How can a small helical protein grip a surface where exposed hydrophobic side chains lie among basic residues, with an acidic loop nearby? It has to cover the nonpolar patches while giving any charges it buries a substitute for water. That is the problem posed by mouse eL31, a protein of the large ribosomal subunit. All structures and binding effects described here are computed, not measured.

The target sequence is: MAPAKKGGEKKKGRSAINEVVTREYTINIHKRIHGVGFKKRAPRALKEIRKFAMKEMGTPDVRIDTRLNKAVWAKGIRNVPYRIRVRLSRKRNEDEDSPNKLYTLVTYVPVTTFKNLQTVNVDEN

The starting binder, an 83-residue minibinder, is: GLSRKERRKQREIRKLQKRIDVLLKELMALFNEQAAVIEALQASEGARDKALNRELYSLDGQIMVVEAKIDALDAQVAAVRAQ

Folding the sequences together gives this model.
């Protein structure tokens, strides 16, 4: 466990985010899970996707939709996709009792190639 | 050709890995259940949002528990290999 984190534990990113935002990213799953002495596993890929989304969107509440969940598990527990194109949508949580005012929905973007794909903002309105 | 000590280590590792495999299947089921709750939340018009959010967060807790068990077993495998 990292000791008390001076900058990483604060909720400043969440309070500074007053807008609904959507961006598309390509995540290199292989790079993120490589280099640990373990078998490549679909749950680890999901964990790394959650961590990526938390970092990029500043919300601890990350929700992986059904299509993305299926895409990660498609070839079984030990066959993770090398790369995956995702859409991160930061949204308001309508449950007022929730400790998190904002959450990030991570959805699957099917692509035929990853060549020349860049991070882009998406206007869903 | 493995020594007796090395054969004992491999047997212990295999036992631990079988327990990990069981937990990985449980984890897959929990992720699938959570995805269904998230889909229901997206389709909801507010009528069940509190109950669905409670279930979502309960599943997060269950997932974290299973992940912690897998992490502990992975650490045990690493410790056996280092002997």
């Amino acid at each position: 466990m990292a000791p008390a984190k001076k900058g990483g534990e604060k909720k400043k990113g969440r309070s500074a985010i007053n807008e609904v935002v959507t961006r598309e990213y390509t995540i290199n799953i292989h790079k993120r899970i490589h280099g640990v002495g373990f078998k490549k596993r679909a749950p680890r890929a999901l964990k790394e996707i959650r961590k990526f989304a938390m970092k990029e969107m500043g919300t601890p509440d990350v929700r992986i939709d059904t299509r993305l969940n299926k895409a990660v598990w498609a070839k079984g527990i030990r066959n993770v996709p090398y790369r995956i194109r995702v859409r991160l949508s930061r949204k308001r949580n309508e449950d007022e009792d929730s400790p998190n005012k904002l959450y990030t929905l991570v959805t699957y973007v099917p692509v035929t190639t990853f060549k020349n794909l860049q991070t882009v903002n998406v206007d869903e309105n | 050709g493995l020594s007796r000590k090395e054969r004992r280590k491999q047997r212990e590792i295999r036992k631990l890995q079988k327990r990990i495999d069981v937990l990985l299947k449980e984890l897959m089921a929990l992720f699938n259940e959570q995805a269904a709750v998230i889909e229901a939340l997206q389709a909801s018009e507010g009528a069940r949002d509190k109950a669905l959010n409670r279930e979502l967060y309960s599943l997060d807790g269950q997932i974290m528990v299973v992940e912690a068990k897998i992490d502990a077993l992975d650490a045990q495998v690493a410790a056996v290999r280092a002997q």

In the starting model, the binder's first helix lays Leu24, Leu27, Met28 and Phe31 across a patch formed by the target's Pro43, Leu46, Trp73 and Ile77. Its second helix reaches the target's acidic loop at Glu94, Asp95 and Asp97. Each round mutates the parent, meaning the best binder so far, and is judged against it.

Suppose K50Y were introduced into the binder. What would happen to its binding?

It is predicted to weaken. Lys50, on the second helix, forms a salt bridge with the target's Asp97, whereas tyrosine only grazes that residue and Asp95. Losing a positive charge beside the acidic loop is the likely cost.

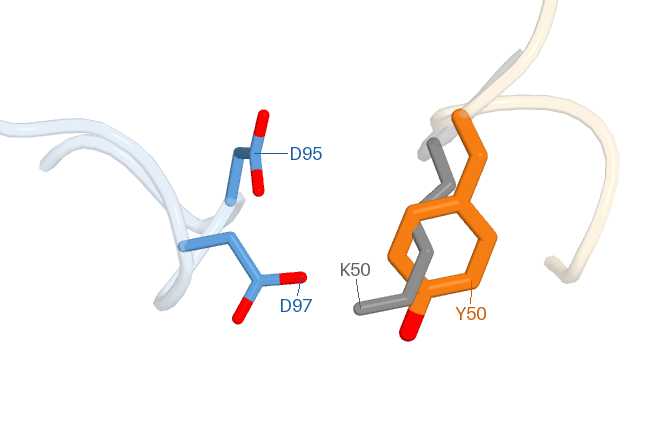
K50Y beside target Asp95 and Asp97, with the old side chain gray, the new one orange and target residues blue. The close-ups each come from a single predicted structure, whose polar contacts are dashed; only those that persist from model to model count as bonds in the text.

True or false: Q42L with K50G would favor binding.

False; the pair is predicted to disfavor it. Leucine at binder position 42 rests on the target's Leu105, as glutamine does, but Gly50 gives up the salt bridge to target Asp97. That loss, or glycine's tendency to loosen a helix, may be responsible, though neither mutation is tested alone.

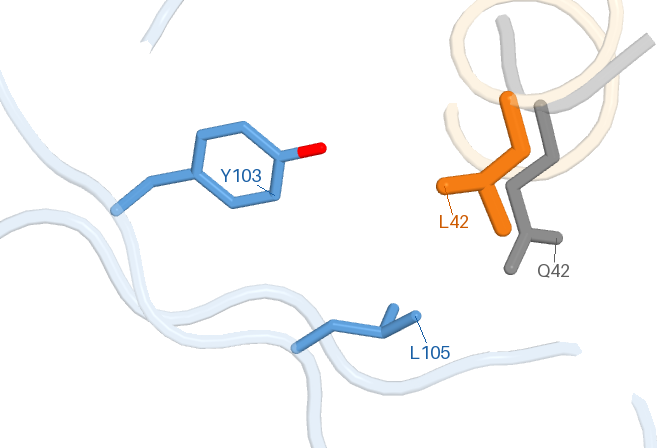
Q42L with target Tyr103 and Leu105.

Would ordering D21Q with L24Q give me a better binder?

No, a far worse one is predicted, and it cannot be placed reliably on the target. In the parent's first helix, Asp21 pairs with target Arg78 and Leu24 covers target Pro43 and Ile77. Glutamine offers neither the charge of one nor the nonpolar surface of the other, so this end may lose its hold.

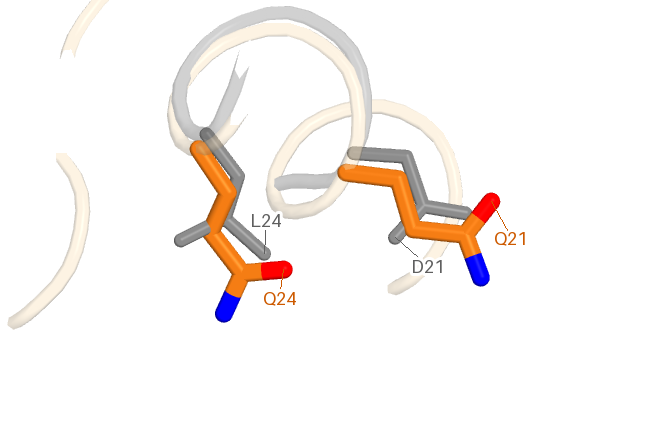
L24Q and D21Q, with the old binder laid onto the new pose and no target residue close enough to draw.

What would happen if K50H and D71Y were introduced together?

Predicted binding falls sharply, leaving no trustworthy pose. Histidine, mostly neutral, is probably a poor replacement for lysine opposite the target's Asp97. Binder Asp71, farther along the second helix, has no steady partner in the parent, so contacts cannot explain its part.

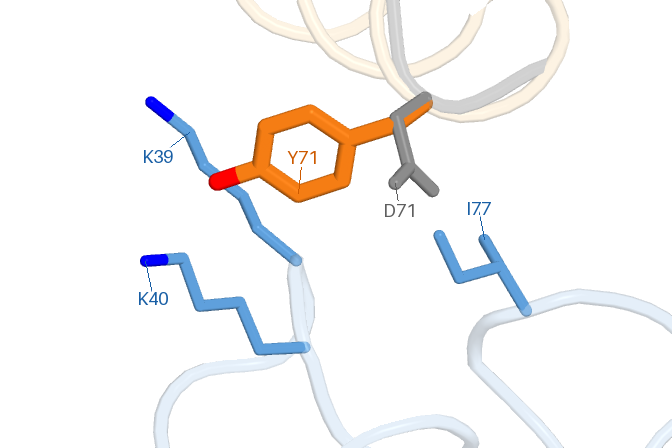
D71Y with target Lys39, Lys40 and Ile77, the old binder laid onto the new pose.

True or false: combining I38D, E39S and D71Y would favor binding.

False; modelled binding is much poorer and the pose uncertain. The parent's Ile38 lies against target Arg63, and its Glu39 hydrogen-bonds to target Thr66. Shorter polar side chains may fail to keep those contacts, but the blame cannot be divided among the three mutations.

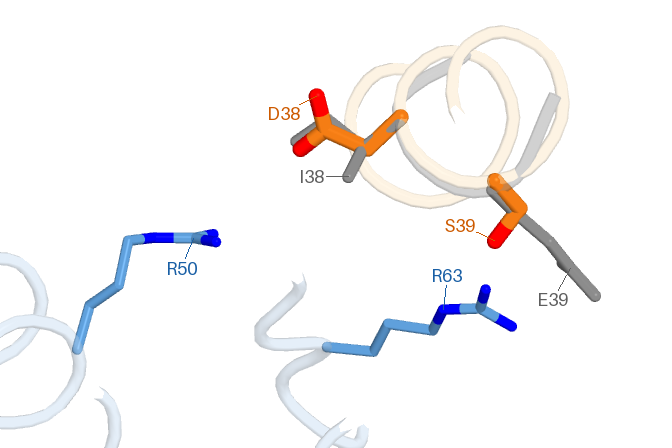
I38D and E39S with target Arg50 and Arg63, the old binder laid onto the new pose.

Would I get a better binder by ordering L41F with D49R?

Yes, according to the prediction, and both enter the parent. On the first helix, Leu41 hardly reaches target Arg63, while Phe41 settles against target Tyr103. On the second, Asp49 sits near the target's Glu94, and arginine presumably relieves that repulsion, although it only brushes target Tyr103. Either change could supply the gain.

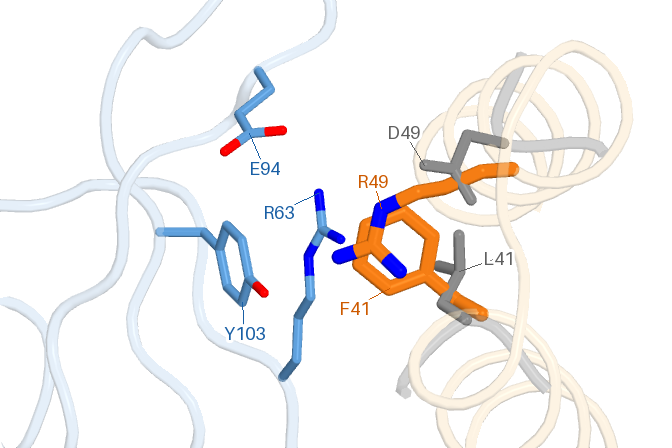
D49R and L41F with target Arg63, Glu94 and Tyr103.

Suppose I13V and Y57Q were introduced. How would binding respond?

It is expected to weaken. Binder position 13 makes no lasting contact in either form. Tyr57, on the second helix, hydrogen-bonds to the target's Asp61 and Asn100 and leans on Asp61 and Pro99. Glutamine trades all this for contact with target Ser98, plausibly a poor exchange.

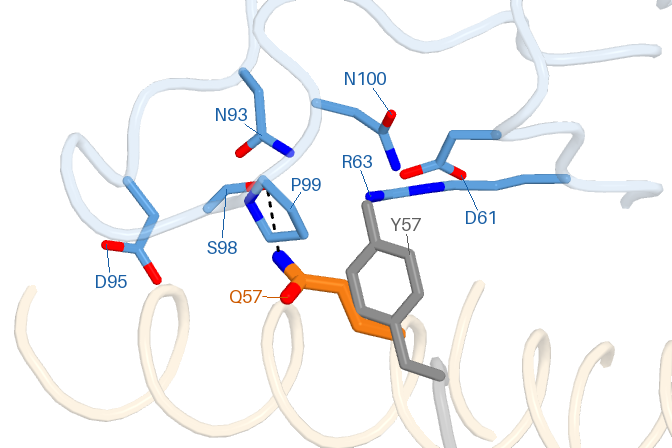
Y57Q with target Asp61, Ser98, Pro99 and Asn100 among the surrounding residues.

True or false: Q34E, I38L and Y57R together would favor binding.

True, by a large predicted margin, and all three are carried forward. Glu34 lies against target Arg63, replacing glutamine's hydrogen bond to target Arg50. Leu38 keeps the contact with target Arg63 and exchanges the target's Ile64 for Asp65 and Leu105. Arg57 forms a salt bridge with target Asp95 and a hydrogen bond to the backbone of target Asp97.

Both new charges seem suited to their surroundings. The whole binder also shifts, however, bringing its Leu24 onto target Pro43 and Arg44, so no single mutation earns the credit.

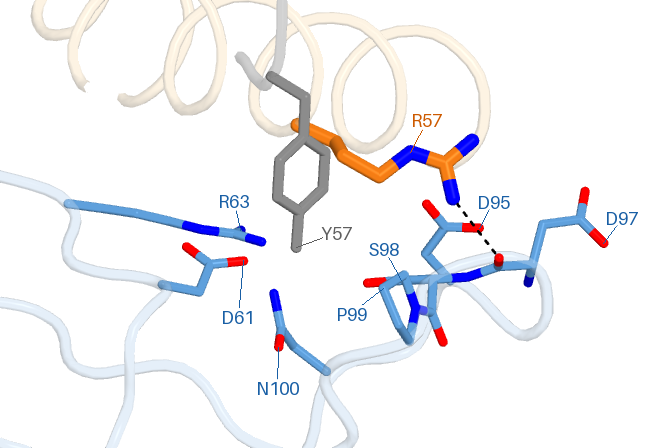
Y57R with target residues including Asp61, Asp95, Asp97 and Ser98.

Would ordering K50R with N53K improve on the binder I have now?

No, the computed result is far worse. Binder position 50 now has no steady contact as lysine or arginine. Lys53 gains salt bridges to target Asp95 and Asp97 but abandons asparagine's hydrogen bonds to target Arg63 and Asn93. The binder's Leu27, Phe31 and Leu38 also lose contacts, suggesting that the new charge pairs come at the expense of the overall fit.

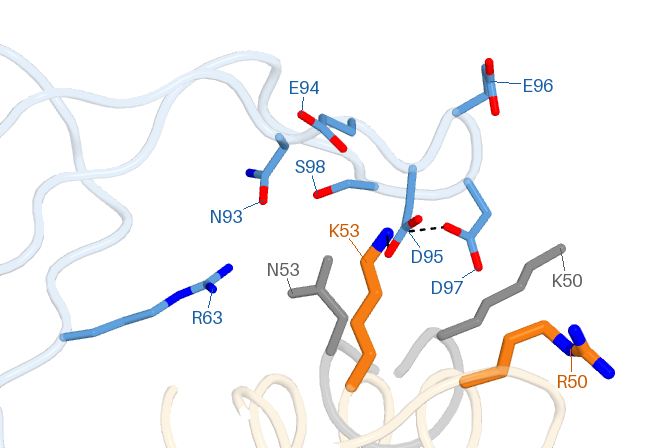
N53K and K50R with target Arg63 and the loop from Asn93 to Ser98.

What would L38Y and D60Y do to binding?

Little change is predicted, so the parent stays. Tyr38 keeps contact with target Arg63 and Leu105 and adds a hydrogen bond to target Tyr103. Tyr60 rests on target Pro60 and Asp61, removing a like-charge encounter with the latter but also a salt bridge to target Arg50. Gains and losses may cancel.

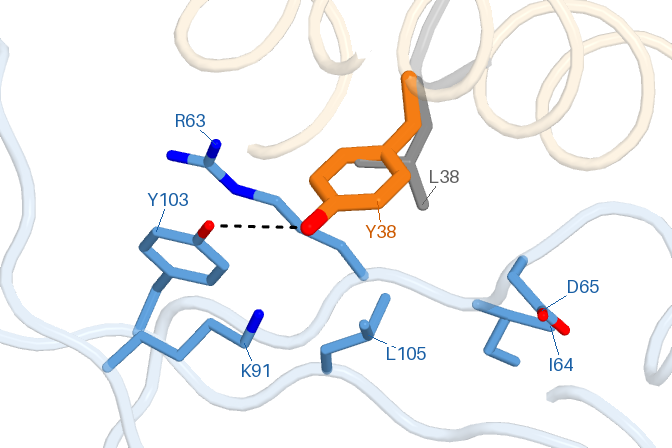
L38Y with target residues including Arg63, Asp65, Tyr103 and Leu105.

True or false: L24Y, A35L and R57N would together favor binding.

False; predicted binding is far weaker, with no dependable pose. The parent's Ala35 sits against target Thr66, held by a backbone hydrogen bond, so leucine may be too bulky there. Asn57 cannot keep a salt bridge to target Asp95, and Tyr24 replaces a leucine touching target Lys40, Pro43 and Arg44. This round cannot separate those effects.

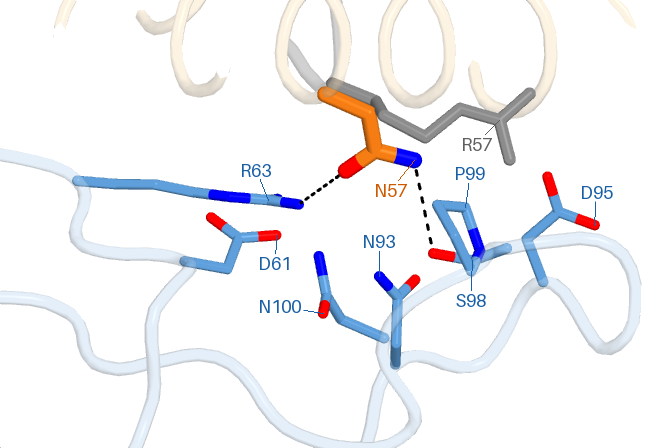
R57N with target residues including Asp95, Ser98 and Pro99.

Would an order for R49K with L56Q bring me a better binder?

No, a much worse one is expected. Arg49 forms a salt bridge with target Glu94 in this parent, and lysine fails to hold it despite having the same charge. Gln56 still meets target Arg63 but is more polar than leucine. Arginine's reach, leucine's nonpolar surface or both may matter.

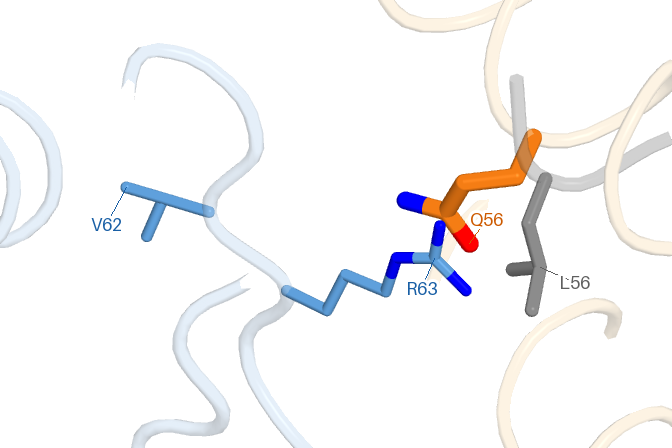
L56Q with target Val62 and Arg63.

Suppose D60N were introduced alone. What would happen?

Binding is predicted to improve, and Asn60 joins the parent. Aspartate at this second-helix position pairs with target Arg50 but lies near target Asp61. Asparagine still hydrogen-bonds to that arginine and also bonds to the backbone of target Pro60 and Val62. A neutral amide, able to donate as well as accept hydrogen bonds, appears to suit this mixed site better than a charge.

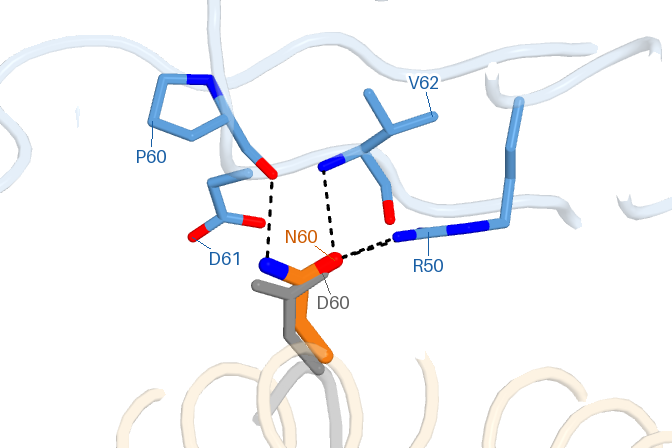
D60N with target Arg50, Pro60, Asp61 and Val62.

True or false: relative to the parent, M28Q, E34W and L38Y would favor binding.

False; they disfavor it in the model. Met28 spans the target's Ala42, Pro43, Leu46 and Trp73, of which glutamine retains only Trp73. Trp34 stays on target Arg63 but loses a hydrogen bond to the backbone of target Ile64, and Tyr38 makes only glancing contacts. Poorer packing along the first helix is a reasonable explanation.

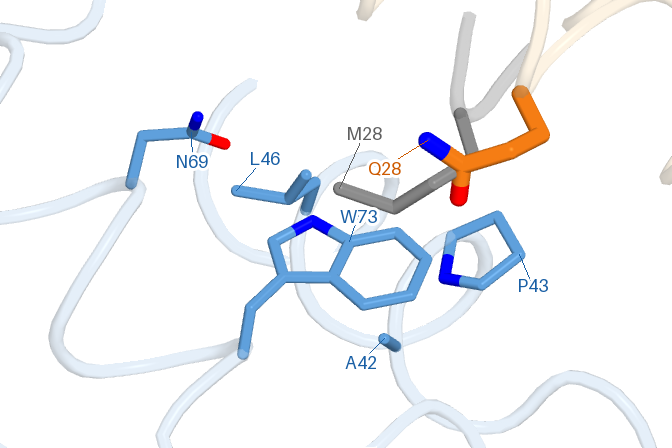
M28Q with target Ala42, Pro43, Leu46, Asn69 and Trp73.

Would ordering R57G with R81T give me a better binder?

No, an equivalent one is predicted, and the parent is kept. Here Arg57 contacts target Ser98 and Pro99, while Arg81 merely skims target Gly35. Those contacts disappear, but the binder's Arg54 picks up a salt bridge to target Asp95, which may compensate.

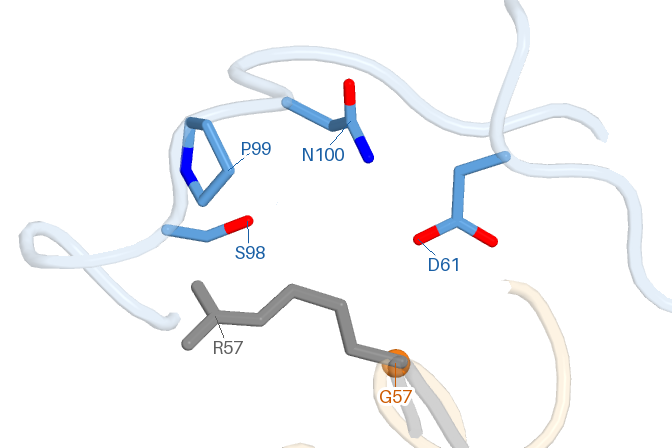
R57G with target Asp61, Ser98, Pro99 and Asn100.

How would binding change with L24Y by itself?

Hardly at all, by prediction, so leucine stays. Tyrosine covers the same target residues, Lys40, Pro43 and Arg44, and hydrogen-bonds to the last, while the binder's Asp74 loses its salt bridge to that arginine. This tolerance hints that A35L or R57N drove the earlier loss involving L24Y, though the parent has since changed.

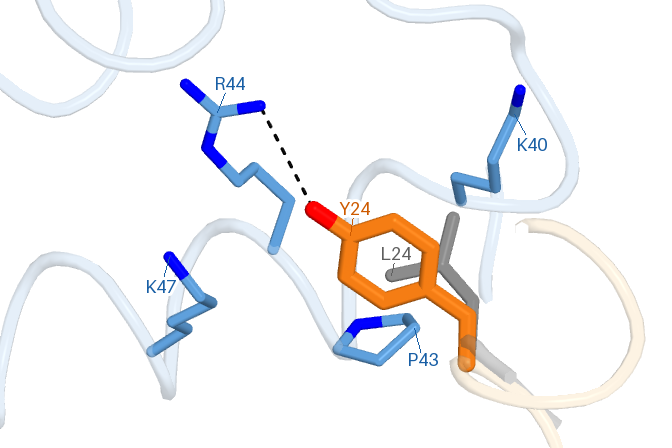
L24Y with target Lys40, Pro43, Arg44 and Lys47.

True or false: E34S, N60A and I63E would favor binding.

False; computed binding weakens. Glu63, on the binder's second helix, gains a salt bridge to target Arg50. However, Ser34 loses touch with target Arg63 and Ile64, and Ala60 gives up the bonds to the backbone of target Pro60 and Val62. Those losses seem to outweigh the added charge pair.

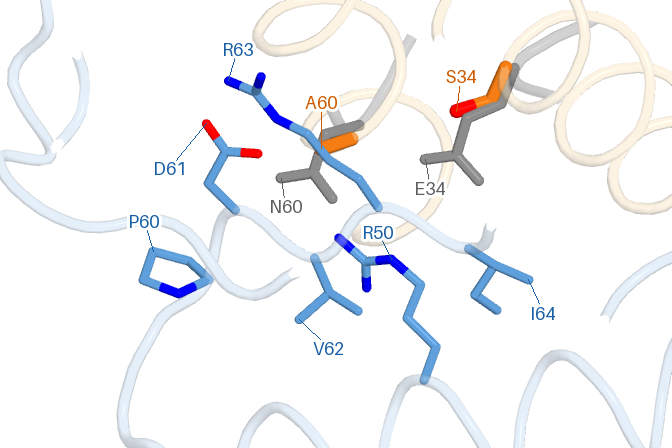
N60A and E34S with target Arg50 and the stretch from Pro60 to Ile64.

Would ordering E39A get me a better binder than I have now?

No, the prediction is about the same, and Glu39 stays. Alanine loses the hydrogen bond to target Thr66 and scarcely touches it. That bond apparently contributes little, perhaps because water can take its place.

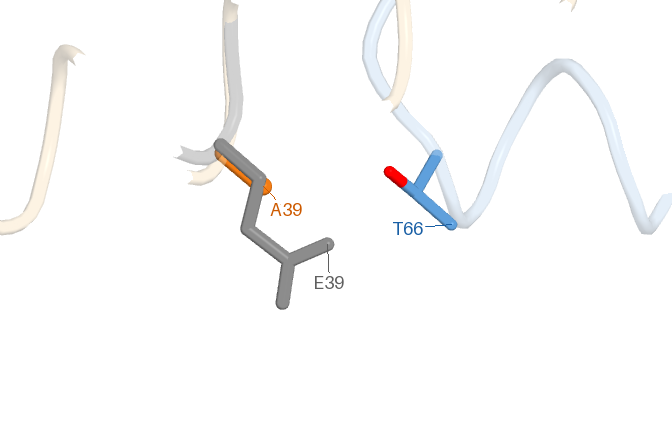
E39A with target Thr66.

Which design comes out best overall?

It is the one carrying Q34E, I38L, L41F, D49R, Y57R and D60N, which has a confidently modelled interface and is predicted to bind far better than the start.

Its sequence is: GLSRKERRKQREIRKLQKRIDVLLKELMALFNEEAAVLEAFQASEGARRKALNRELRSLNGQIMVVEAKIDALDAQVAAVRAQ

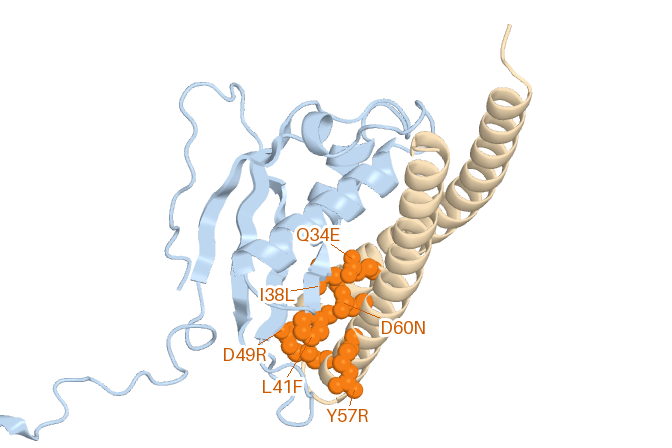
The whole final complex, with the target pale blue, the binder pale orange and side chains that differ from the start as orange spheres.

What does this target want from a binder?

The predictions favor a first helix with hydrophobic side chains at positions 24, 27, 28 and 31, covering the target's Pro43, Leu46 and Trp73. Leucine or tyrosine serves at 24. The best design continues with Glu34 and Leu38 against target Arg63 and a small Ala35 against target Thr66.

On the second helix, they favor Arg49 opposite target Glu94, Asn53 and Leu56 at target Arg63, and a neutral amide at 60 linking target Arg50 to the nearby target backbone. Only the gain from Asn60 is isolated by a single mutation. The binder's Glu67, Asp71 and Asp74 meet the target's Arg50, Lys47 and Arg44, while its Glu39 and Arg57 appear replaceable in the final setting.

The predictions argue against combinations that put glutamine at binder positions 24, 28 or 56, aspartate at 38 or extra bulk at 35. They also caution against giving up well-placed hydrogen bonds for a new salt bridge, which on this surface does not guarantee better predicted binding.